Nanobody substitutions against a BolA family transcriptional regulator

The surface this nanobody covers on its target, a BolA family transcriptional regulator from Pseudomonadota, takes in a largely polar helical face, neighbouring strands and several loops. It mixes charged side chains with histidines, glycines and some hydrophobic residues.

Target sequence: MSARSDEIHHLLMQAFNPSALQVEDESWKHAGHTGAKESGGGHFVVHITAAKFSGKSRIACHRMVNQTLKDKFGPMIHALSIHTKAL

Starting nanobody: QVQLVESGGGSVQAGGSLRLSCAASGSTDWINRMGWYRQAPGKQRELVAAIWSNGVTEYADFVKGRFTISRDNAKNTVYLQMNSLKPEDTAVYYCKARDFLGTLDEDEYQYWGQGTQVTVSS

Co-folded model of the target and the binder:
Amino acid sequence: MSARSDEIHHLLMQAFNPSALQVEDESWKHAGHTGAKESGGGHFVVHITAAKFSGKSRIACHRMVNQTLKDKFGPMIHALSIHTKAL
Amino acid sequence: QVQLVESGGGSVQAGGSLRLSCAASGSTDWINRMGWYRQAPGKQRELVAAIWSNGVTEYADFVKGRFTISRDNAKNTVYLQMNSLKPEDTAVYYCKARDFLGTLDEDEYQYWGQGTQVTVSS
């Protein structure tokens, strides 16, 4: 939960040195009191603003973020919503 | 566009084995997850197994170690080795691939094969 968000945040900070970065773990916000089932990793939303995105297409920016996090998909990240901005 | 072709289905006696293959073609460089779903008549399609591009695997509870998913990256092909098959495994098995280009929402940038029949007789 918070450890997973912190790790994602750390990896993105190292890779992009962003001017703005938000990582939200939406899977935990919705778990509430329902009898949570099994399911591997959670759903995360990333908002990231970085100079490295300047001059790049949306597809290229998404590829850069996904590549940075590729080893975390599965047990940690099941779905990732990515929002990028250039400076 | 990604095209998926399943093969390896057929009929087998209970306790037997089958190996399913799913070959991906087209714009395959950006597929980050491939897997197998199955659908028996009158039932909803359900996950059987999935493999991420980093090698991490997921299995449905009913698999209980009987099936193994694997991937040959050079051939863009995913395999499902099915051992100790039971009559309740009878279904159409579908290959699914997910492209990571979108928001990684499960409903976007997803591709399905046409299915291959698996029939397990008692």

All structures and effects on binding here are computed, and none has been checked by experiment. Residues are numbered sequentially along each chain rather than by an antibody scheme. Every substitution is in the binder, and each mutant is made from and compared with the working design, the best so far. The starting nanobody has no reliably modelled position on the target, so its contacts are unknown.

1. Does W52V/L104F, which shrinks a CDR2 side chain and enlarges one in CDR3, leave binding intact? No, it is predicted to impair binding. The mutant cannot be placed reliably either, so contacts offer no explanation.

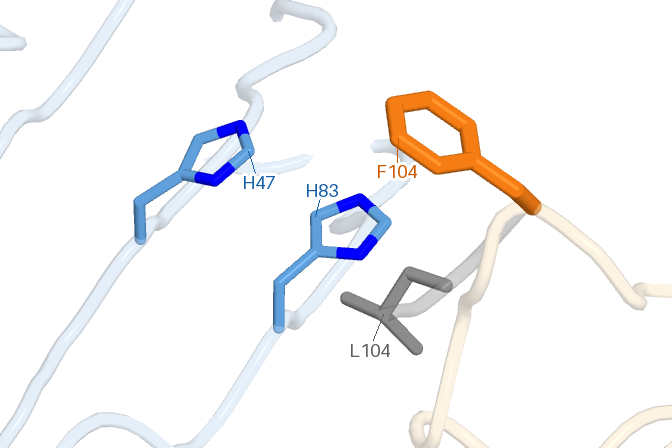
L104F near target His47 and His83, with the old binder overlaid on the new pose, the old side chain gray, the new one orange and target residues blue. These views use one predicted model apiece and draw its polar contacts as dashes; some don't hold up in repeat predictions, and the text doesn't count them.

2. Is there any binding benefit from L101G/T103Y, which removes one CDR3 side chain and makes another aromatic? No benefit and no harm are predicted. The binder's position remains uncertain, and the substitutions are not kept.

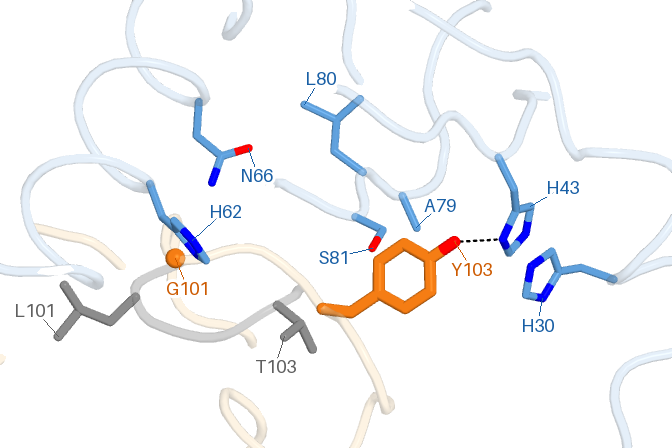
L101G/T103Y with target residues including His43, His62, Asn66 and Leu80.

3. Does W30E/N54Y/T103H, with a substitution in each CDR, favour binding or disfavour it? The prediction disfavours it. Without a dependable complex, the new charge in CDR1 cannot be weighed against the rings added elsewhere.

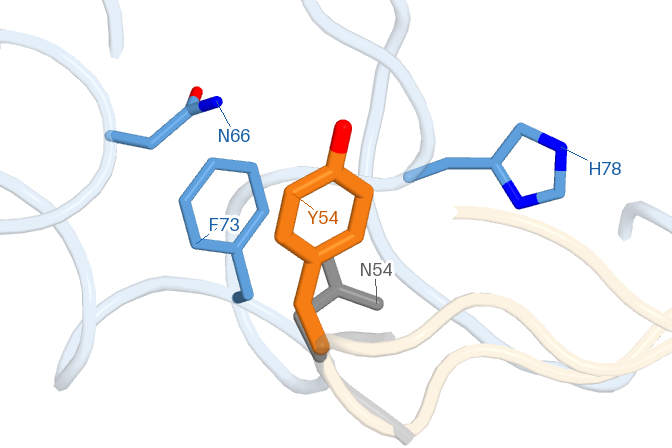
N54Y near target Asn66, Phe73 and His78, with the old binder overlaid on the new pose.

4. Gain, loss or no change from W52F/E58S, which gives CDR2 a smaller aromatic side chain and removes an acid? A predicted loss. Both mutants that replace binder Trp52 fare worse, although neither changes it alone or yields trustworthy contacts.

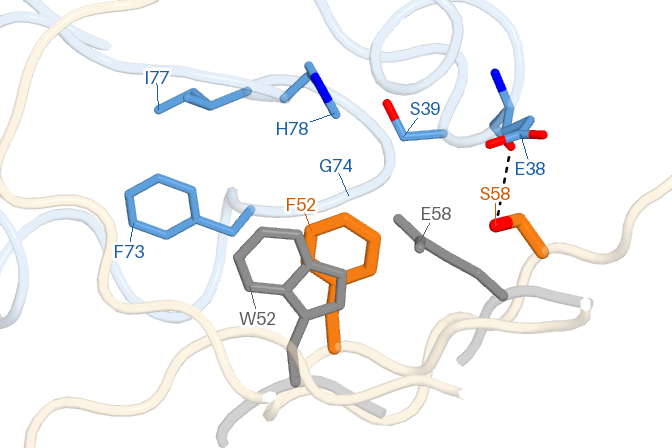
W52F/E58S with target residues including Glu38, Ser39, Phe73 and His78.

5. Does W30Q/W52M, which trades two tryptophans for flexible side chains, leave binding intact? No, modelled binding suffers, and the placement is still unresolved. Valine, phenylalanine and methionine at binder position 52 all accompany losses, suggesting that the broad indole ring matters there.

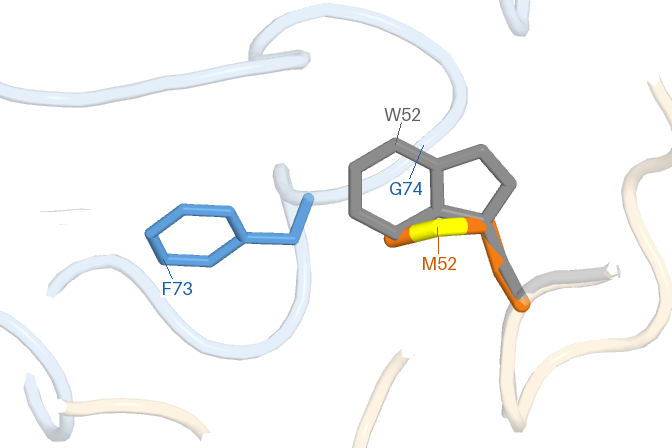
W52M near target Phe73 and Gly74, with the old binder overlaid on the new pose.

6. Is there any binding benefit from E58D/Y59W/L104P, which shortens an acid and enlarges a ring in CDR2 and puts proline in CDR3? Yes, a predicted benefit, and this becomes the working design, now with a credible position on the target. Binder Asp58 hydrogen-bonds to the side chain and backbone of target Ser39, though it also rests against the like-charged target Glu38. Binder Pro104 sits against target His43 and Ala79, while the new tryptophan only grazes target Lys37. The short acid may anchor CDR2 while proline stiffens CDR3, but the credit belongs to the set.

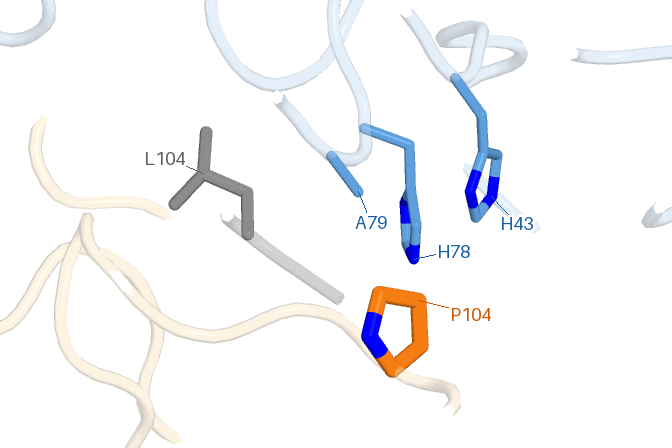
L104P near target His43, His78 and Ala79, with the old binder overlaid on the new pose.

7. Binder Phe100 lies against target Asn66 and Phe73, whereas binder Tyr109 has no lasting contact. Does F100L/Y109F favour binding or disfavour it? It disfavours binding in the model, and the complex becomes uncertain. Leucine may cover this patch less well than a flat ring, though losing the tyrosine hydroxyl could also act indirectly.

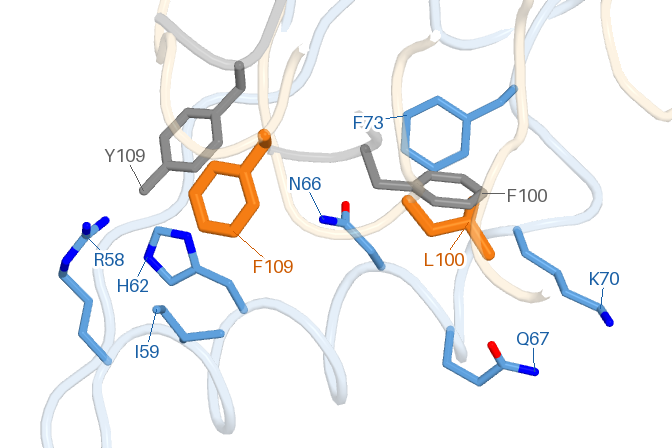
F100L/Y109F with target residues including His62, Asn66, Lys70 and Phe73.

8. Binder Asp58 hydrogen-bonds to target Ser39, and binder Pro104 meets target His43 and Ala79. Gain, loss or no change from reverting both with D58E/P104L? A computed loss, with no reliable placement. Only Y59W remains from the earlier trio, so it is insufficient alone, and the aspartate, the proline or both appear to contribute.

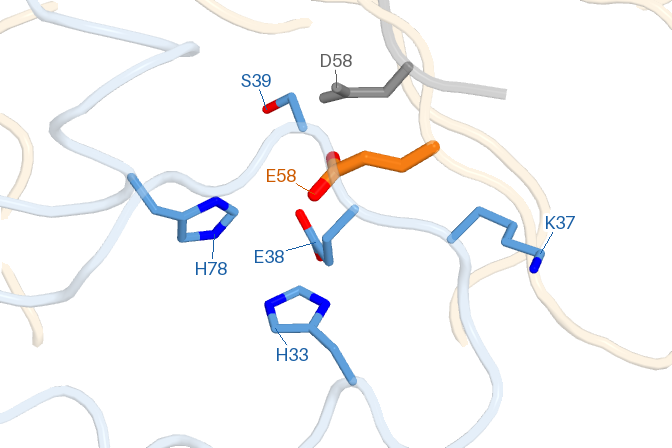
D58E with target residues including Lys37, Glu38 and Ser39.

9. D58Y/R98Q/F100M replaces the acid bonded to target Ser39, an arginine that hydrogen-bonds to the backbone of target His78, and the ring against target Asn66 and Phe73. Does it leave binding intact? No, predicted binding is severely impaired, and no dependable complex emerges. Disturbing several separate footholds probably explains the size of the loss, but their shares are unknown.

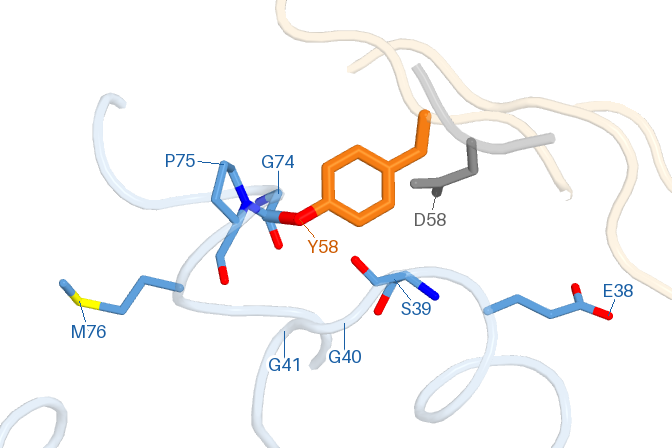
D58Y with target residues including Glu38, Ser39, Gly74 and Pro75.

10. Binder Arg33 forms a salt bridge with target Glu38, and binder Leu101 leans on target His62. Is there any binding benefit from R33T/L101N? None: it is a major predicted liability, leaving the binder's position in doubt. Threonine cannot supply the positive charge, and asparagine lacks leucine's nonpolar surface, so either could be responsible.

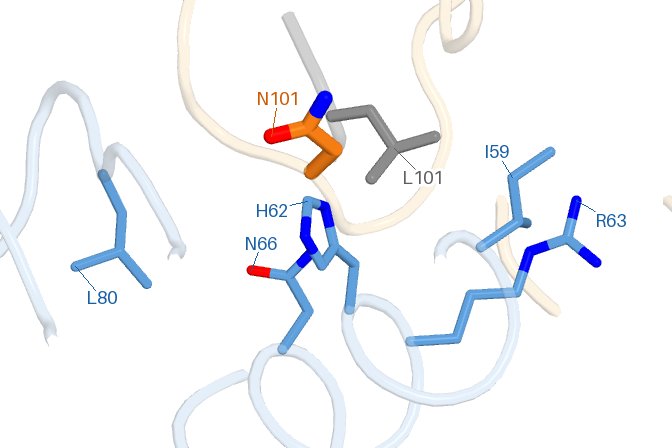
L101N with target residues including Ile59, His62 and Arg63.

11. Binder Trp30 rests on target Arg63, and binder Trp52 spans target Phe73, Gly74 and His78. Does W30F/W52Y favour binding or disfavour it? It strongly disfavours predicted binding, and the placement becomes unreliable. Both replacements are aromatic, so a ring alone seems insufficient at one or both sites. The wide reach of Trp52 would also fit the earlier losses with smaller residues there.

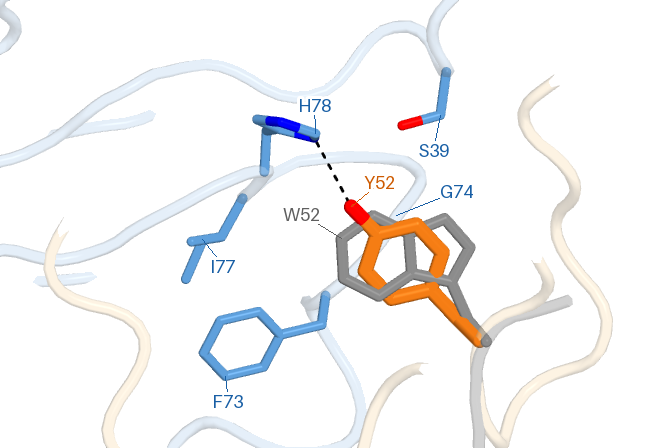
W52Y with target residues including Phe73, Gly74 and His78.

12. Binder Asn54 hydrogen-bonds to the backbone of target Phe73, and binder Phe100 contacts that residue and target Asn66. Gain, loss or no change from N54V/F100Y? A large predicted gain, and both substitutions enter the working design. Binder Val54 now touches target Asp71, while binder Tyr100 keeps the old ring's contacts and adds target Lys70. Fuller coverage of the helix may explain the gain, though neither substitution is isolated. Elsewhere, binder Val56 shifts from target Pro75 to Ser39, against which binder Asp58 stops packing while keeping its hydrogen bonds. Binder Arg33 loses its salt bridge to target Glu38, so that pairing seems dispensable here.

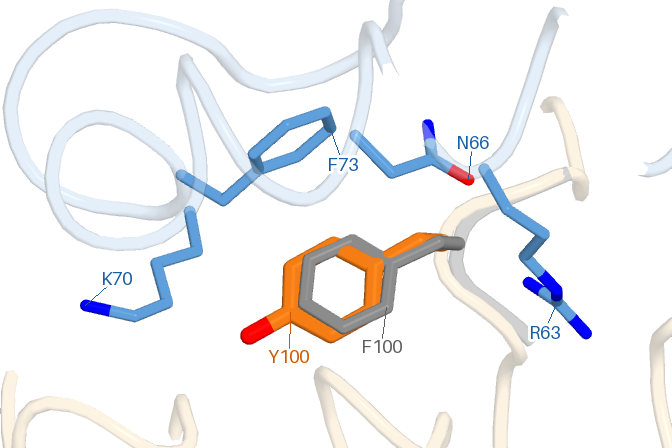
F100Y with target Arg63, Asn66, Lys70 and Phe73.

13. Binder Trp59 now shares a backbone-to-backbone hydrogen bond with target Lys37, and binder Thr103 skims target Leu80 and Ser81. Does W59Y/T103I leave binding intact? No, it is expected to weaken binding greatly. The new tyrosine only brushes target Lys37, and the isoleucine lightly meets target Arg58 and His62. Binder Tyr100 gains a backbone hydrogen bond with target Asn66, apparently too little to compensate. Tryptophan may help hold the binder's backbone in place for pairing with the target loop.

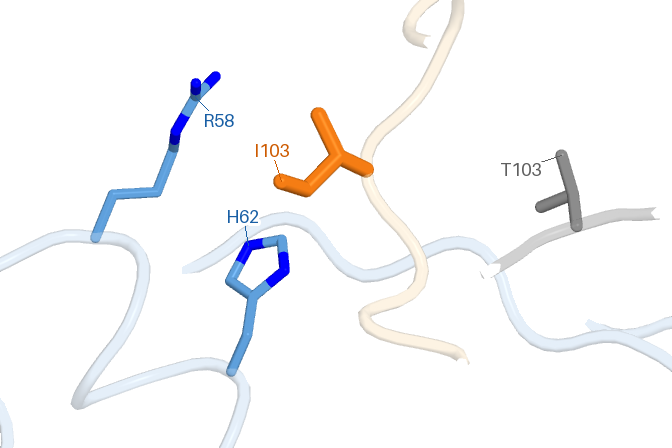
T103I near target Arg58 and His62, with the old binder overlaid on the new pose.

14. Binder Trp59 pairs with the backbone of target Lys37, and binder Leu101 lies against target His62 and Arg63. Is there any binding benefit from W59E/L101E? None: the computed penalty is large, and no trustworthy complex results. Although each acid replaces a residue near a basic partner, shape and nonpolar surface may count for more than charge at one or both sites.

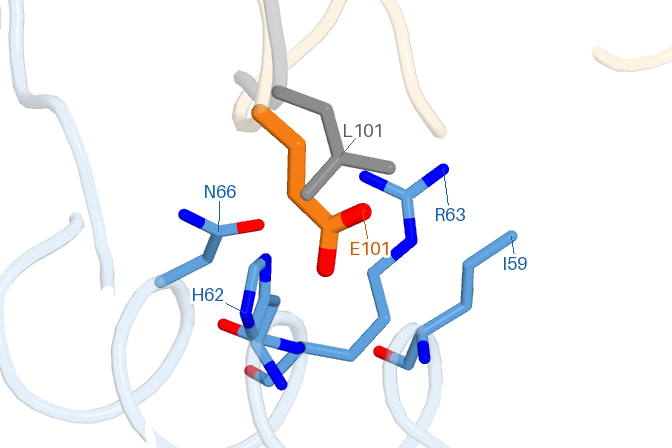
L101E near target Ile59, His62, Arg63 and Asn66, with the mutant overlaid on the earlier design's pose.

15. V54L/R98S/D105L alters the valine against target Asp71, the arginine bonded to the backbone of target His78, and an aspartate just within reach of target His30. Does it favour binding or disfavour it? The prediction heavily disfavours it, and the binder has no clear placement. This is another large loss involving binder Arg98, whose long reach may be hard to replace, although the leucines could contribute.

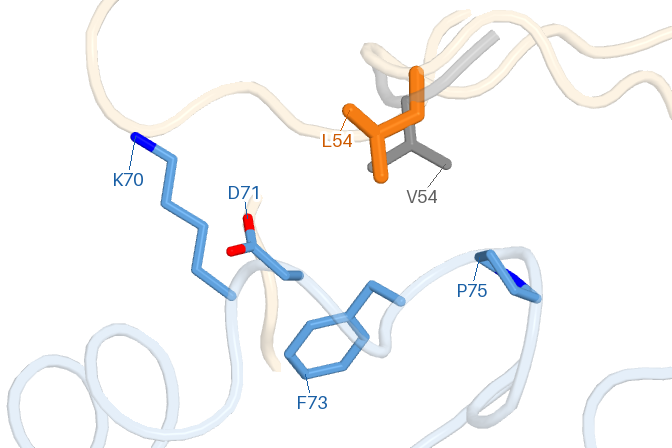
V54L with target Lys70, Asp71, Phe73 and Pro75.

16. Binder Thr103 makes glancing contact with target Leu80 and Ser81, and binder Glu106 has no consistent partner. Gain, loss or no change from T103I/E106S? A predicted gain, making this the working design. Binder Ile103 only grazes target Ala79, Leu80 and Ser81, and the serine finds no steady partner, so local contacts explain little. Binder Trp30 adds a contact with target Asn66, perhaps through a small change in fit. Since T103I is tolerated here, W59Y becomes the likelier cause of the loss in mutant 13.

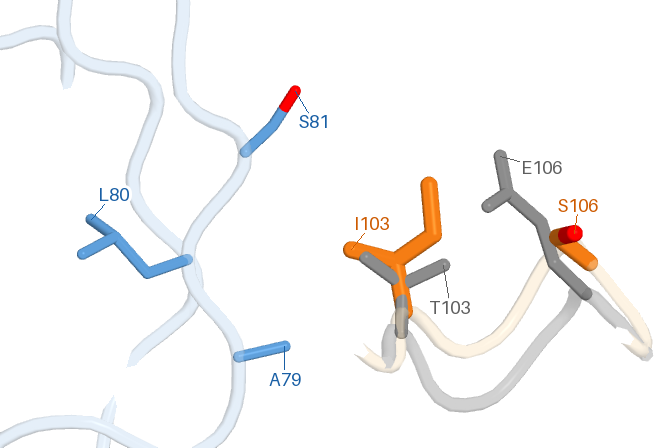
T103I/E106S with target Ala79, Leu80 and Ser81.

17. Binder Thr57 brushes target Lys37 and Ser39, and binder Asp99 forms a salt bridge with target Arg63. Does T57Y/D99S leave binding intact? No, modelled binding falls sharply, and the complex is no longer well defined. Serine's inability to pair charges with arginine is a plausible cause, but the bulky tyrosine cannot be excluded.

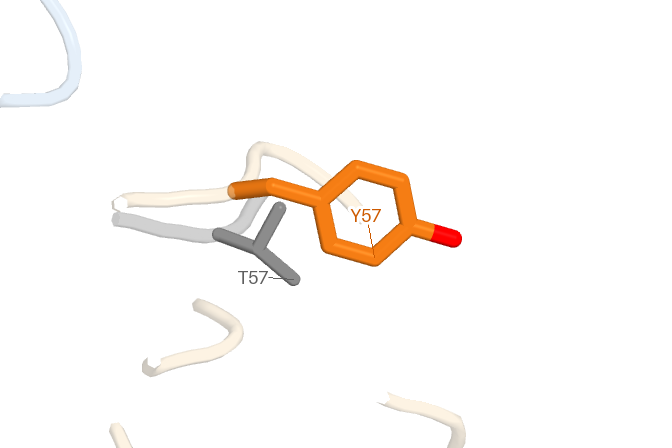
T57Y, with no target residue near enough to be drawn.

18. Binder Asn32 lightly touches target Phe73, as binder Thr57 does target Lys37 and Ser39. Is there any binding benefit from N32L/T57S? Neither benefit nor harm is predicted, so the working design stays. The leucine settles against target Phe73, but the serine makes no lasting contact, and binder Val56 loses its packing against target Ser39. These small changes may cancel out.

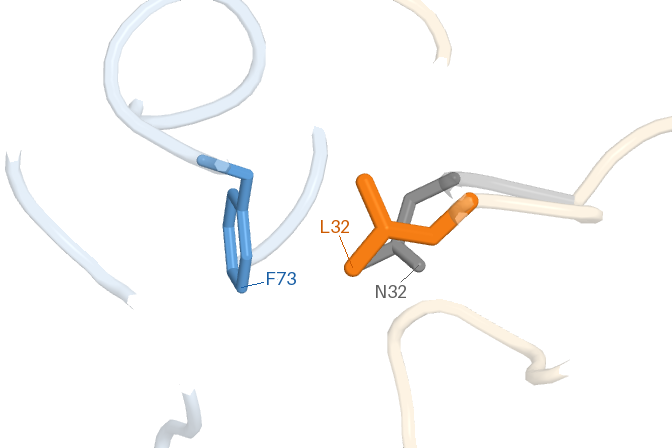
N32L with target Phe73.

19. Binder Asp58 hydrogen-bonds to target Ser39 beside the like-charged target Glu38, and binder Pro104 rests on target His43 and Ala79. Does D58N/P104E favour binding or disfavour it? It disfavours predicted binding by a wide margin. Binder Asn58 merely skims target Ser39 and Gly40, while binder Glu104 hydrogen-bonds to target His43 but brings its own negative charge near target Glu38. Binder Leu47 gains contact with that glutamate, yet binder Val56 leaves target Ser39, and binder Trp59 and Asp61 lose their backbone bonds to target Lys37 and Gly35, respectively. The pair seems to relocate the repulsion while loosening the hold on this whole loop.

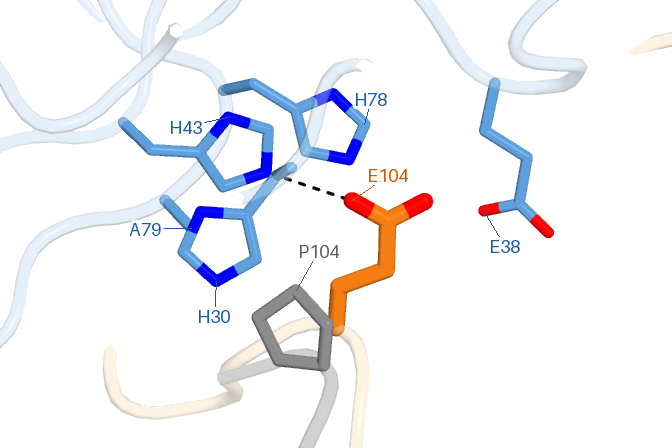
P104E with target residues including Glu38, His43 and Ala79.

The best design overall is mutant 16, which carries N54V/E58D/Y59W/F100Y/T103I/L104P/E106S. It is predicted to bind far better than the starting nanobody, and its interface is modelled with confidence.

Final nanobody: QVQLVESGGGSVQAGGSLRLSCAASGSTDWINRMGWYRQAPGKQRELVAAIWSVGVTDWADFVKGRFTISRDNAKNTVYLQMNSLKPEDTAVYYCKARDYLGIPDSDEYQYWGQGTQVTVSS

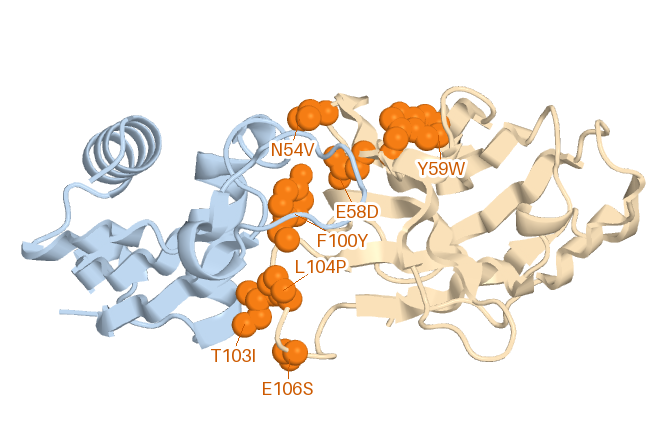
The whole final complex, with the target pale blue, the binder pale orange and side chains that differ from the start as orange spheres.

Along the target's helix, the predictions favour broad side chains around a charge pair. Binder Trp30 covers target Arg63 and Asn66, binder Leu101 covers target His62 and Arg63, and binder Asp99 supplies the salt bridge to that arginine. They also favour binder Tyr100 across target Asn66, Lys70 and Phe73, together with a compact valine at binder position 54 against target Asp71. Nearby, they favour the full indole of binder Trp52 over target Phe73, Gly74 and His78, and the long donor Arg98 reaching the backbone of that histidine.

On the target loop from Gly35 to Ser39, the modelled preference is for well-placed hydrogen bonds, from the short side chain of binder Asp58 and the backbones of binder Trp59 and Asp61, with binder Val56 packed alongside. Binder Pro104 provides compact contact with target His43 and Ala79. Because the substitutions come in groups, these individual preferences are inferences. Within that limit, the predictions argue against shrinking the binder's interface tryptophans, making position 101 polar, removing the ring at 100, giving up Arg98 or Asp99, or replacing Asp58 and Pro104 together, even when that removes a like charge from position 58.